An exposed phenylalanine on a helix of the ribonuclease P protein component from Thermotogota marked the site studied here. Beside it lay hydrophobic strand residues, with lysines and arginines around the rim. The binder was a helical minibinder of 72 residues. All structures and binding effects described here were predicted by computer, and none was measured at the bench.

Target sequence: MNLKDQSLSKNERLRRKADFDRVFKKGKSIVDPFFVVLYVKNGLPFSRIGVSIKRKFGKANSRNRLRRLVKEVYRTNKSAFPNGYDILFIARKDLSDLFKKRKVGFIDMVPVVIRIAEKTGETSDEKDTAVSDRFLQEKDLT

Starting binder: DEFFEELLNYMADIMDLVFSGDIPKALEKAKEMLKEFEKKKGKFSDEEREIFKNMARFVKRIIKEEMKAKKQ

Structure prediction before any mutation:
């Protein structure tokens, strides 16, 4: 059944100045082909998101459509993300290019958002430090 | 908000270059950002200047961490 009542309230949105400042001061990053994602613990019982799309990636209404799409996918998949984080999704060129060509919609974005959510769990301090120390060597790069 | 839009544009460009592996261009873009911000700093509030400083530190940290990962 489709549950339509998972809305993204105003409290679940990043507020501009102080919220972004905390991300910059203490945040971590995740790299994905479609996004750079910045995130930081916020001390609240819920997470908040922001979506940033460069002006050169499209006109204002097109950027607003992409921003809304990302928020909708996040809203319907909130349980995959850890609670208590401020999360900033920064759209990369490849996503913008596909969106302009109308080759990215809700269905295509779901797996992208989900793999990012999984990485937010993996890049917590306990897990990332142990894995990075053991398995990454310079000779593994191609 | 012109300040925030430009700030996030620069950050997106720099991060994209860093994680595409082009550290020299990422540093060049960061230097460009610092020059542009310096030209405009008189127009910024104290809060905006502080946000810029924190973003610049964040960017420097990420570049440094990525450079260490690539040295290996």
């Amino acid at each position: 059944m489709n549950l339509k009542d998972q809305s993204l309230s105003k409290n679940e949105r990043l507020r501009r100045k102080a919220d972004f400042d905390r991300v910059f001061k203490k945040g971590k990053s995740i790299v994905d082909p479609f996004f750079v994602v910045l995130y930081v613990k916020n001390g609240l019982p819920f997470s908040r998101i922001g979506v940033s799309i460069k002006r050169k990636f499209g006109k204002a209404n097109s950027r607003n459509r992409l921003r809304r799409l990302v928020k909708e996918v996040y809203r319907t998949n909130k349980s995959a993300f850890p609670n208590g984080y401020d999360i900033l999704f920064i759209a990369r060129k490849d996503l913008s290019d596909l969106f302009k060509k109308r080759k990215v919609g809700f269905i295509d974005m779901v797996p992208v958002v989900i793999r990012i959510a999984e990485k937010t769990g993996e890049t917590s301090d306990e897990k990332d430090t142990a894995v990075s120390d053991r398995f990454l060597q310079e000779k593994d790069l191609t | 908000d012109e300040f925030f839009e430009e700030l996030l544009n620069y950050m997106a460009d720099i991060m994209d270059l860093v994680f595409s592996g082009d550290i020299p261009k990422a540093l060049e873009k960061a230097k460009e950002m610092l020059k542009e911000f310096e030209k405009k700093k008189g127009k910024f509030s104290d809060e905006e200047r502080e946000i810029f400083k924190n973003m610049a530190r964040f960017v420097k940290r990420i570049i440094k961490e990525e450079m260490k990962a690539k040295k290996q």

That phenylalanine, target F24, was surrounded by binder L7 and M11 from helix 1 and I51, M55 and F58 from helix 3. Binder F4 and L8 covered target F20, while binder M15 and F19 rested on target V36 and V31. At the rim, binder E5, D13 and D16 formed salt bridges with target R55, K54 and R92, respectively. Each design was made from the best one so far, called the baseline, and compared with it. Mutations were carried forward only where stated.

F19M, in helix 1, was predicted to bind worse. Methionine still touched target V31, but the binder shifted and its A12 lost contact with target K54. A flexible chain may have braced this end of the helix against the strand less well than a broad, rigid ring.

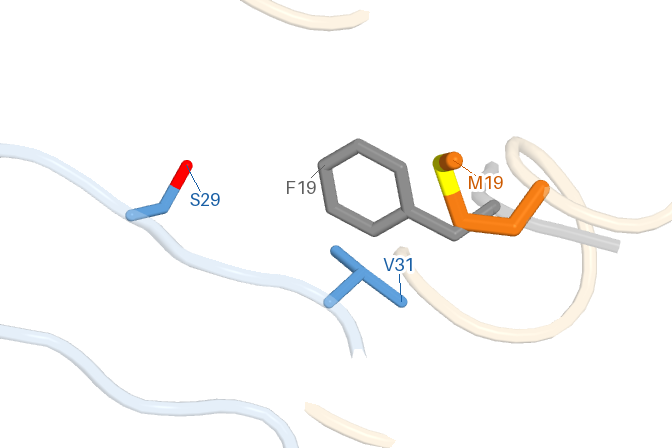
Binder F19M near target S29 and V31, with the old side chain in gray, the new one in orange and target residues in blue. The close-ups each come from a single predicted structure, whose polar contacts are dashed; the text counts only contacts that most of the models share.

N9Q, also in helix 1, left predicted binding about the same. The longer amide kept its contact with target K54 and reached target R55, while binder E5 lost its salt bridge to that arginine. The two changes may have offset each other.

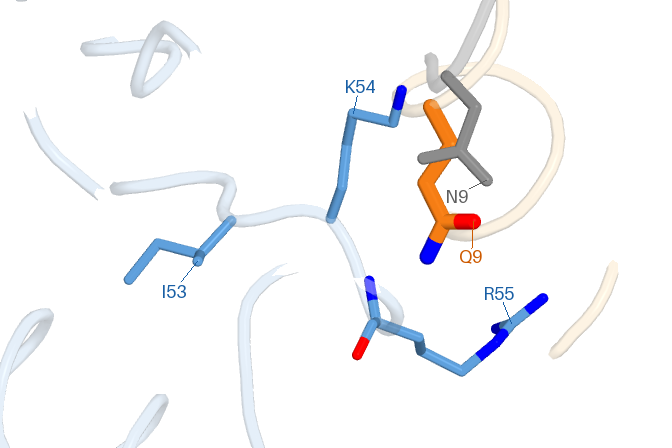
Binder N9Q beside target I53, K54 and R55.

In helix 3, I62T was predicted to be harmless. Isoleucine had only grazed target S29, and the smaller, more polar threonine made no lasting contact, so little interface was given up.

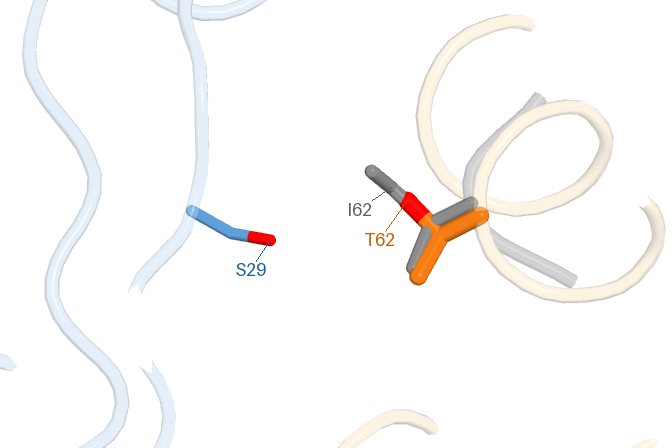
Binder I62T with target S29.

Q72N made no appreciable difference to predicted binding. Neither amide engaged the target from the binder's C-terminal end. Elsewhere, binder F4 came away from target K17 without evident cost.

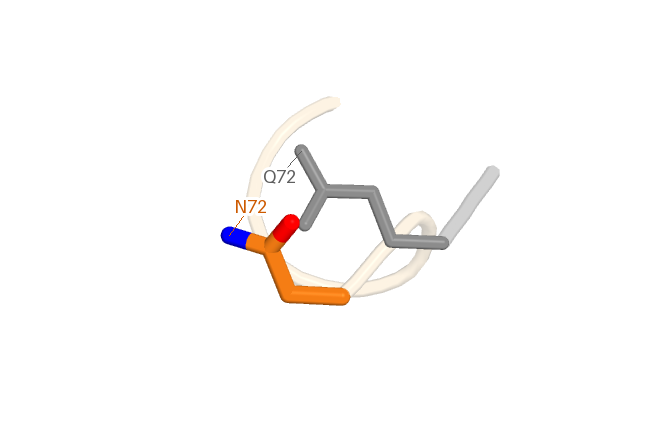
Binder Q72N, with the old binder laid onto the new pose and no target residue close enough to draw.

The design combining N9E, M15F, I51L and K53S was predicted to bind better and became the baseline. Binder E9 kept the contact with target K54 and added a salt bridge to target R55 and a hydrogen bond to its backbone, a natural fit for an acid at a basic rim. The ring of binder F15 spanned target V36 and L38, where methionine had reached only V36. Binder L51 added target F20 to the K17, D21 and F24 already touched by isoleucine. Binder position 53 made no steady target contact before or after.

Binder D16 also gained a hydrogen bond to the backbone of target K93, while binder F4 and L7 loosened from target K17 and F24. Charge pairing and fuller hydrophobic packing were both plausible reasons for the gain, but no one mutation could be credited.

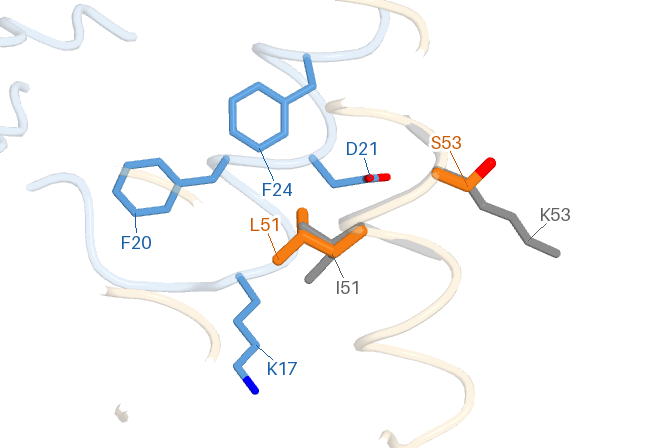
Binder I51L and K53S, shown with target K17, F20, D21 and F24.

Shortening the new acid with E9D was predicted to be neutral. Aspartate retained the contact with target K54 and the salt bridge to target R55 but lost the backbone hydrogen bond, and binder F4 returned to target K17. That hydrogen bond seemed dispensable with the charge pair intact.

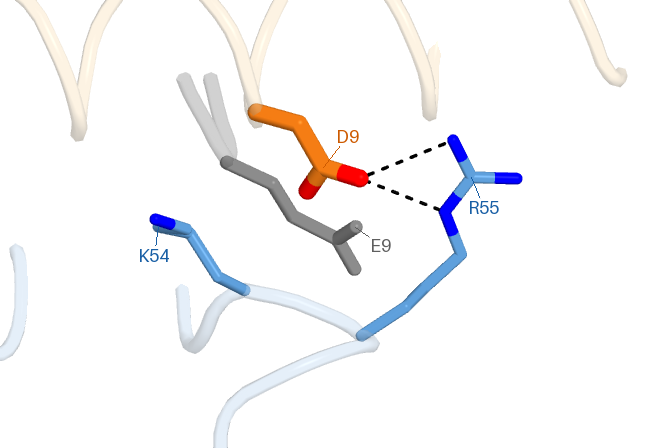
Binder E9D next to target K54 and R55.

I62Q brought a predicted loss. Glutamine formed a hydrogen bond to target S29, which isoleucine had only brushed, and binder F4 regained target K17. However, binder F19 left target V36, and the hydrogen bonds from binder D16 and S20 to target K93 and R92 disappeared. Since threonine had been tolerated here in the starting binder, these wider changes were a likelier cause than polarity alone.

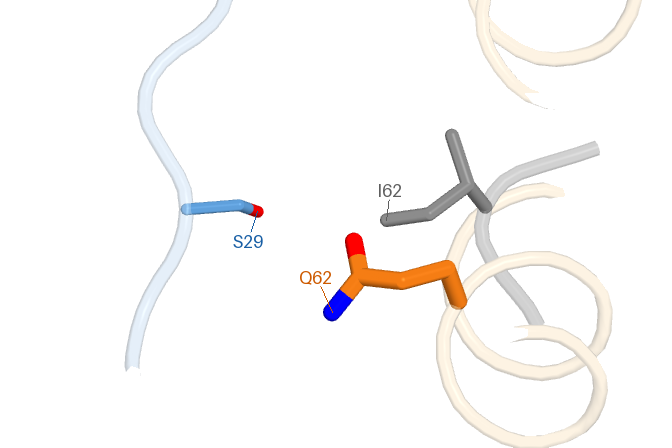
Binder I62Q with target S29.

Together, F4M, L7I, S20A and E47D were predicted to be harmless. Binder M4 kept target F20 covered and also reached target K17. Binder I7 and D47 gave up faint contacts with target F24 and K17, and binder A20 lacked the hydroxyl that had bonded to target R92. Binder E48 came to rest on target K17. These peripheral changes were apparently minor, or else balanced out.

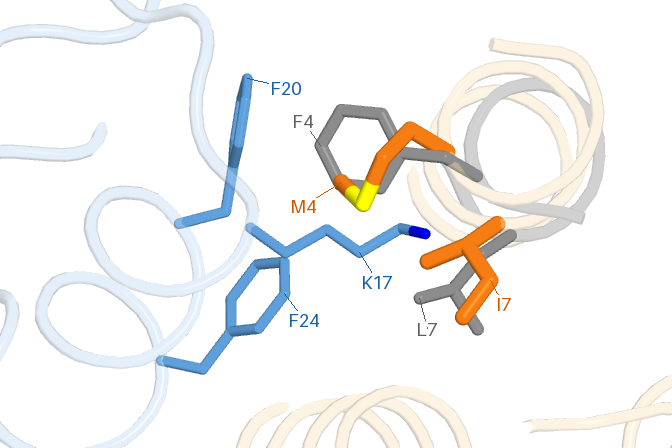
Binder F4M and L7I near target K17, F20 and F24.

A12L, in the middle of helix 1, was predicted to bind far worse. Alanine had sat against target K54, and leucine reached target I90 as well. The binder shifted, its M11 and D13 losing their packing against target L38 and K54 while its K60 met target L141. The larger side chain probably wedged the helix out of a close fit.

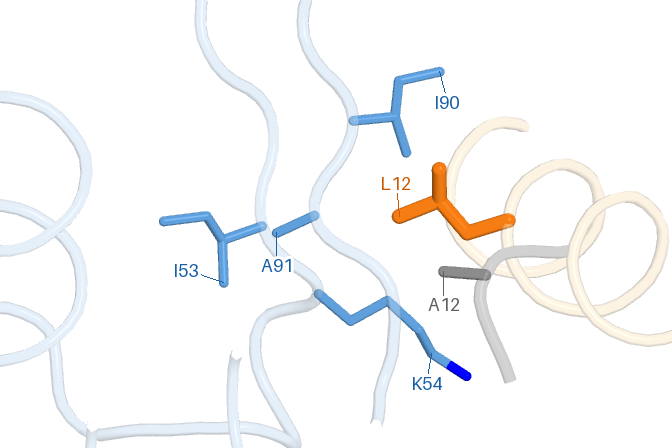
Binder A12L among target I53, K54, I90 and A91.

F4K was expected neither to help nor to hurt. Lysine still lay against target F20, presumably through its hydrocarbon stem, and added a hydrogen bond to the backbone of target R15. Binder E9 and E48 gained packing against target R55 and K17, while binder S20 lost its bond to target R92. The start of helix 1 did not appear to need an aromatic ring.

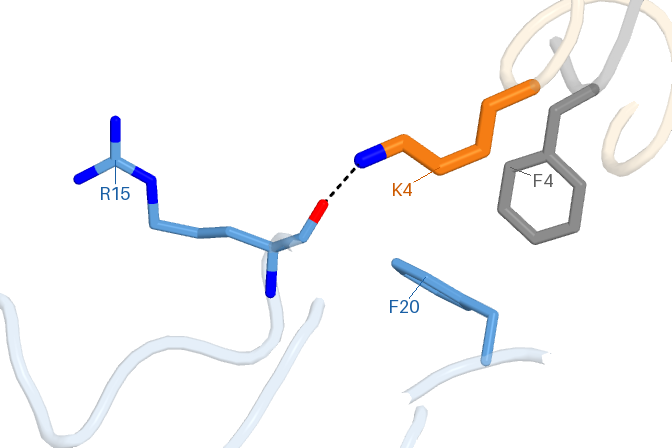
Binder F4K beside target R15 and F20.

A large predicted loss followed from A12Y, F19W, S20Q and F58T.

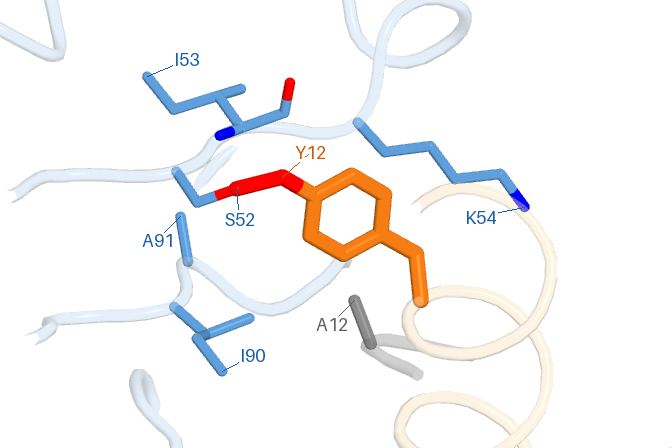
Binder A12Y with target S52, I53, K54, I90 and A91.

With N54S in helix 3, predicted binding stayed about level. Serine preserved asparagine's hydrogen bond to target D21 and its contact with target K25, although the binder moved and its D16 lost the bond to target K93. A smaller hydrogen-bond donor seemed sufficient.

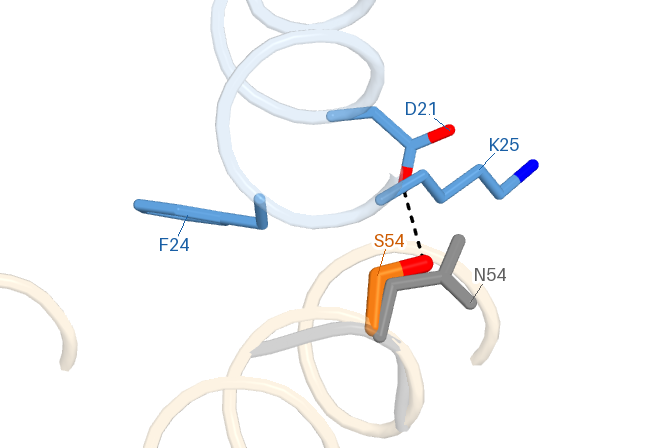
Binder N54S near target D21, F24 and K25, with the old binder laid onto the new pose.

The design carrying F4L, F19Y, L51A and R61G was predicted to bind far worse. Binder L4 stayed on target F20, and binder Y19 kept target V31 but lost V36. Where binder L51 had fitted among target K17, F20, D21 and F24, alanine only skimmed D21 and F24. Glycine removed the hydrogen bond from binder R61 to the backbone of target G27, and binder M11 left target L38. New contacts, including binder L8 with target F24, did not compensate. Trimming helix 3 was a plausible cause, though the mutations were not tested separately.

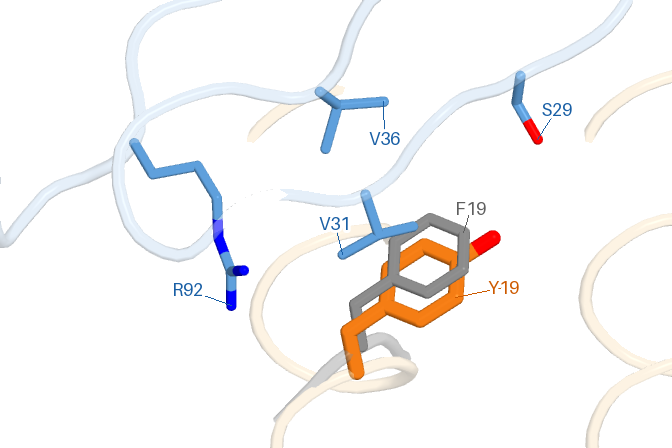
Binder F19Y near target S29, V31, V36 and R92.

A12V, N54A, M55A and R61Q were expected to hurt as a set. Binder V12 added a contact with target I90, binder A54 lost the hydrogen bond to target D21, and binder Q61 no longer reached target G27. Binder A55 still touched target F24. As with A12L, the binder shifted and its M11 and D13 lost packing against target L38 and K54, suggesting that crowding at position 12 contributed.

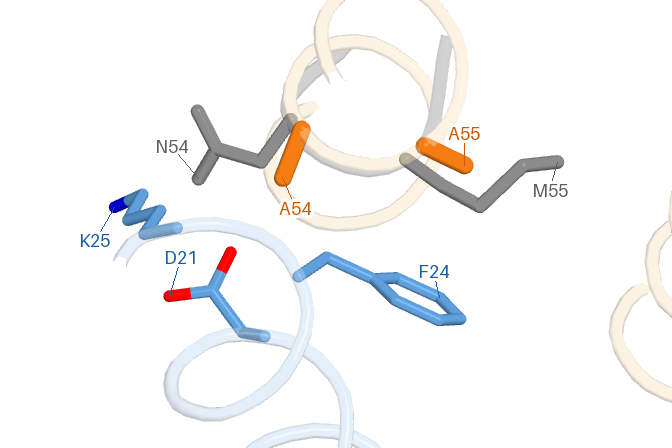
Binder N54A and M55A with target D21, F24 and K25.

On its own, A12I was predicted to be harmful. Isoleucine touched target S52, I53 and I90 in addition to K54, and binder E9 and F15 gained packing against target R55 and I90. Yet binder M11 again parted from target L38. Extra bulk here seemed to add local contacts at the expense of the neighbouring fit.

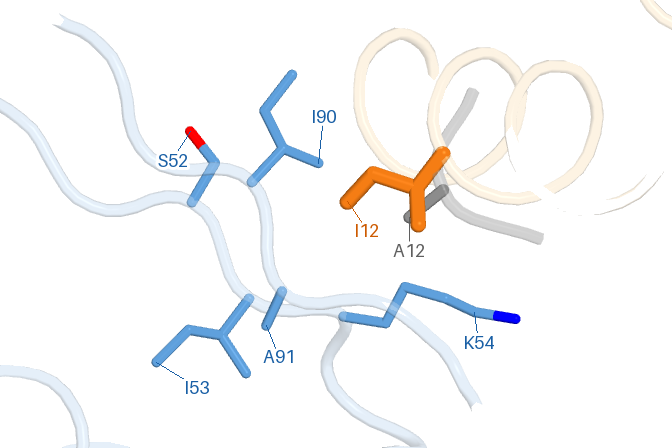
Binder A12I among target S52, I53, K54, I90 and A91.

D1W, L7Y, E47M and I62Y together gave a large predicted loss. In the baseline, binder D1 had formed a salt bridge with target K17, while binder L7, E47 and I62 lightly touched target F24, K17 and S29. The mutant could not be placed reliably on the target, so its contacts were unknown. The added aromatic bulk may have been hard to accommodate.

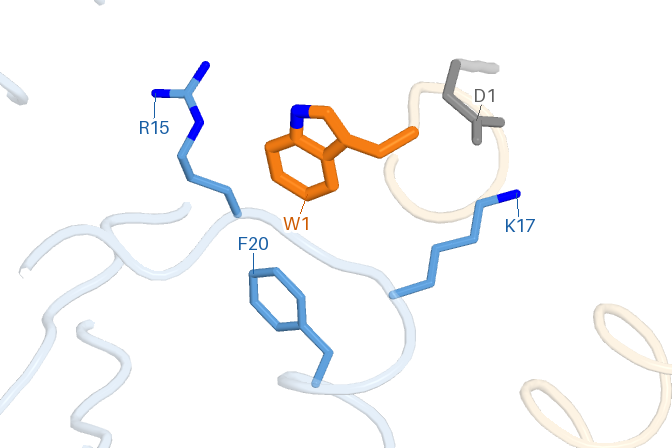
Binder D1W near target R15, K17 and F20, with the variant laid onto the earlier design's pose.

N54D was predicted to bind about as well as the baseline. Aspartate traded the hydrogen bond to target D21 for a close approach of like charges, but it also formed a salt bridge with target K25, and the binder shifted. Attraction and repulsion may have roughly cancelled.

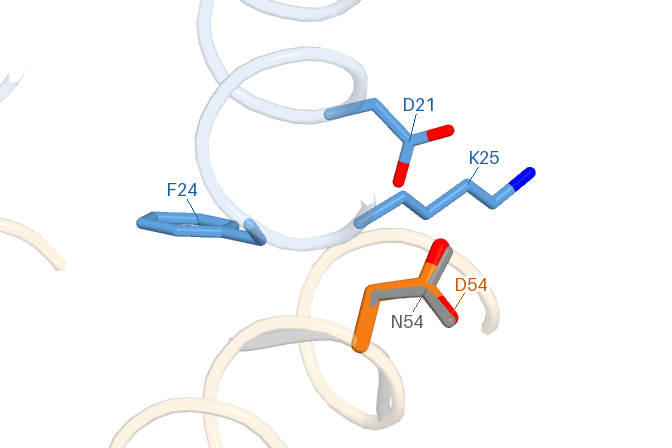
Binder N54D beside target D21, F24 and K25, with the old binder laid onto the new pose.

At the N-terminus, D1N was predicted to be harmless. The neutral amide gave up the salt bridge to target K17, and binder D16 lost its bond to target K93. A charge pair at a mobile, solvent-exposed chain end often contributes little, which may have been the case here.

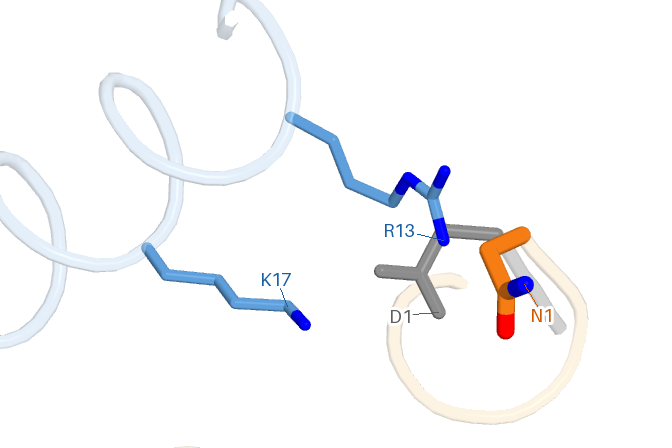
Binder D1N near target R13 and K17.

F52A, in helix 3, was predicted to bind far better and became the baseline. Neither side chain made steady contact with the target. Elsewhere, binder R61 gained a hydrogen bond to the backbone of target F24, binder F4 regained target K17, and binder E50 no longer sat close to the like charge of target D21. Binder M11 and N54 lost contact with target L38 and K25, so losing the M11 contact was not in itself a sign of a poorer design. Removing the ring may have let the helices settle differently, but the contacts did not clearly explain so large a gain.

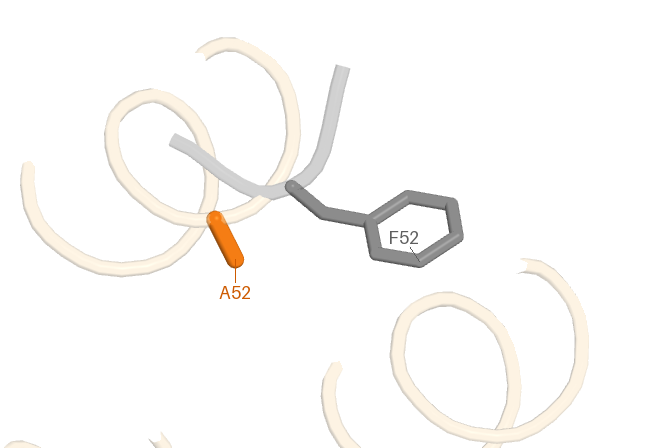
Binder F52A, with no target residue close enough to draw.

The best design carried N9E, M15F, I51L, F52A and K53S, and was predicted to bind far better than the starting binder, with a confidently modelled interface.

Its sequence: DEFFEELLEYMADIFDLVFSGDIPKALEKAKEMLKEFEKKKGKFSDEERELASNMARFVKRIIKEEMKAKKQ

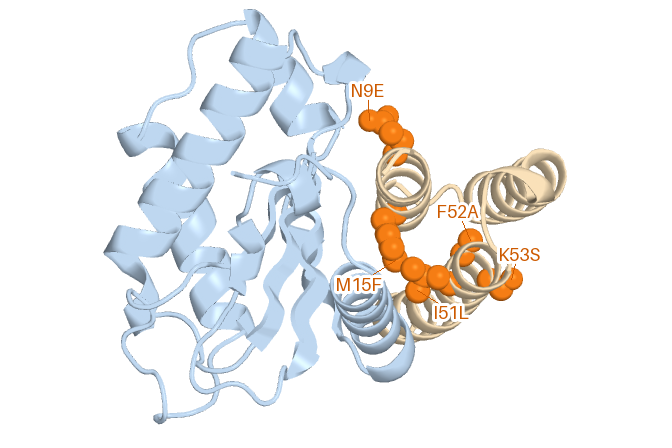
The whole final complex, with the target in pale blue, the binder in pale orange and side chains that differ from the start as orange spheres.

Overall, the predictions favored a hydrophobic face built from helices 1 and 3. Binder L7, M11, L51, M55 and F58 enclosed target F24, and binder F4, L8 and L51 covered target F20. Binder F15 and F19 laid aromatic rings across target V31, V36 and L38, with phenylalanine preferred to methionine at position 19. Acids at binder positions 5, 9, 13 and 16 matched the basic rim of target R55, K54 and R92, and either acid served at position 9. Binder R61 supplied a long hydrogen-bond donor to the target backbone at F24 and G27.

The predictions also favored alanine at binder position 12, close against the target, and at position 52, away from it. Binder positions 1, 4, 54 and 72 tolerated the single polar mutations tried. The changes to avoid were larger side chains at position 12, glutamine at position 62 and, on the evidence of combined mutations only, trimming L51 and R61 or adding several bulky aromatics at once. An added contact was no guarantee of better predicted binding when the surrounding fit was disturbed.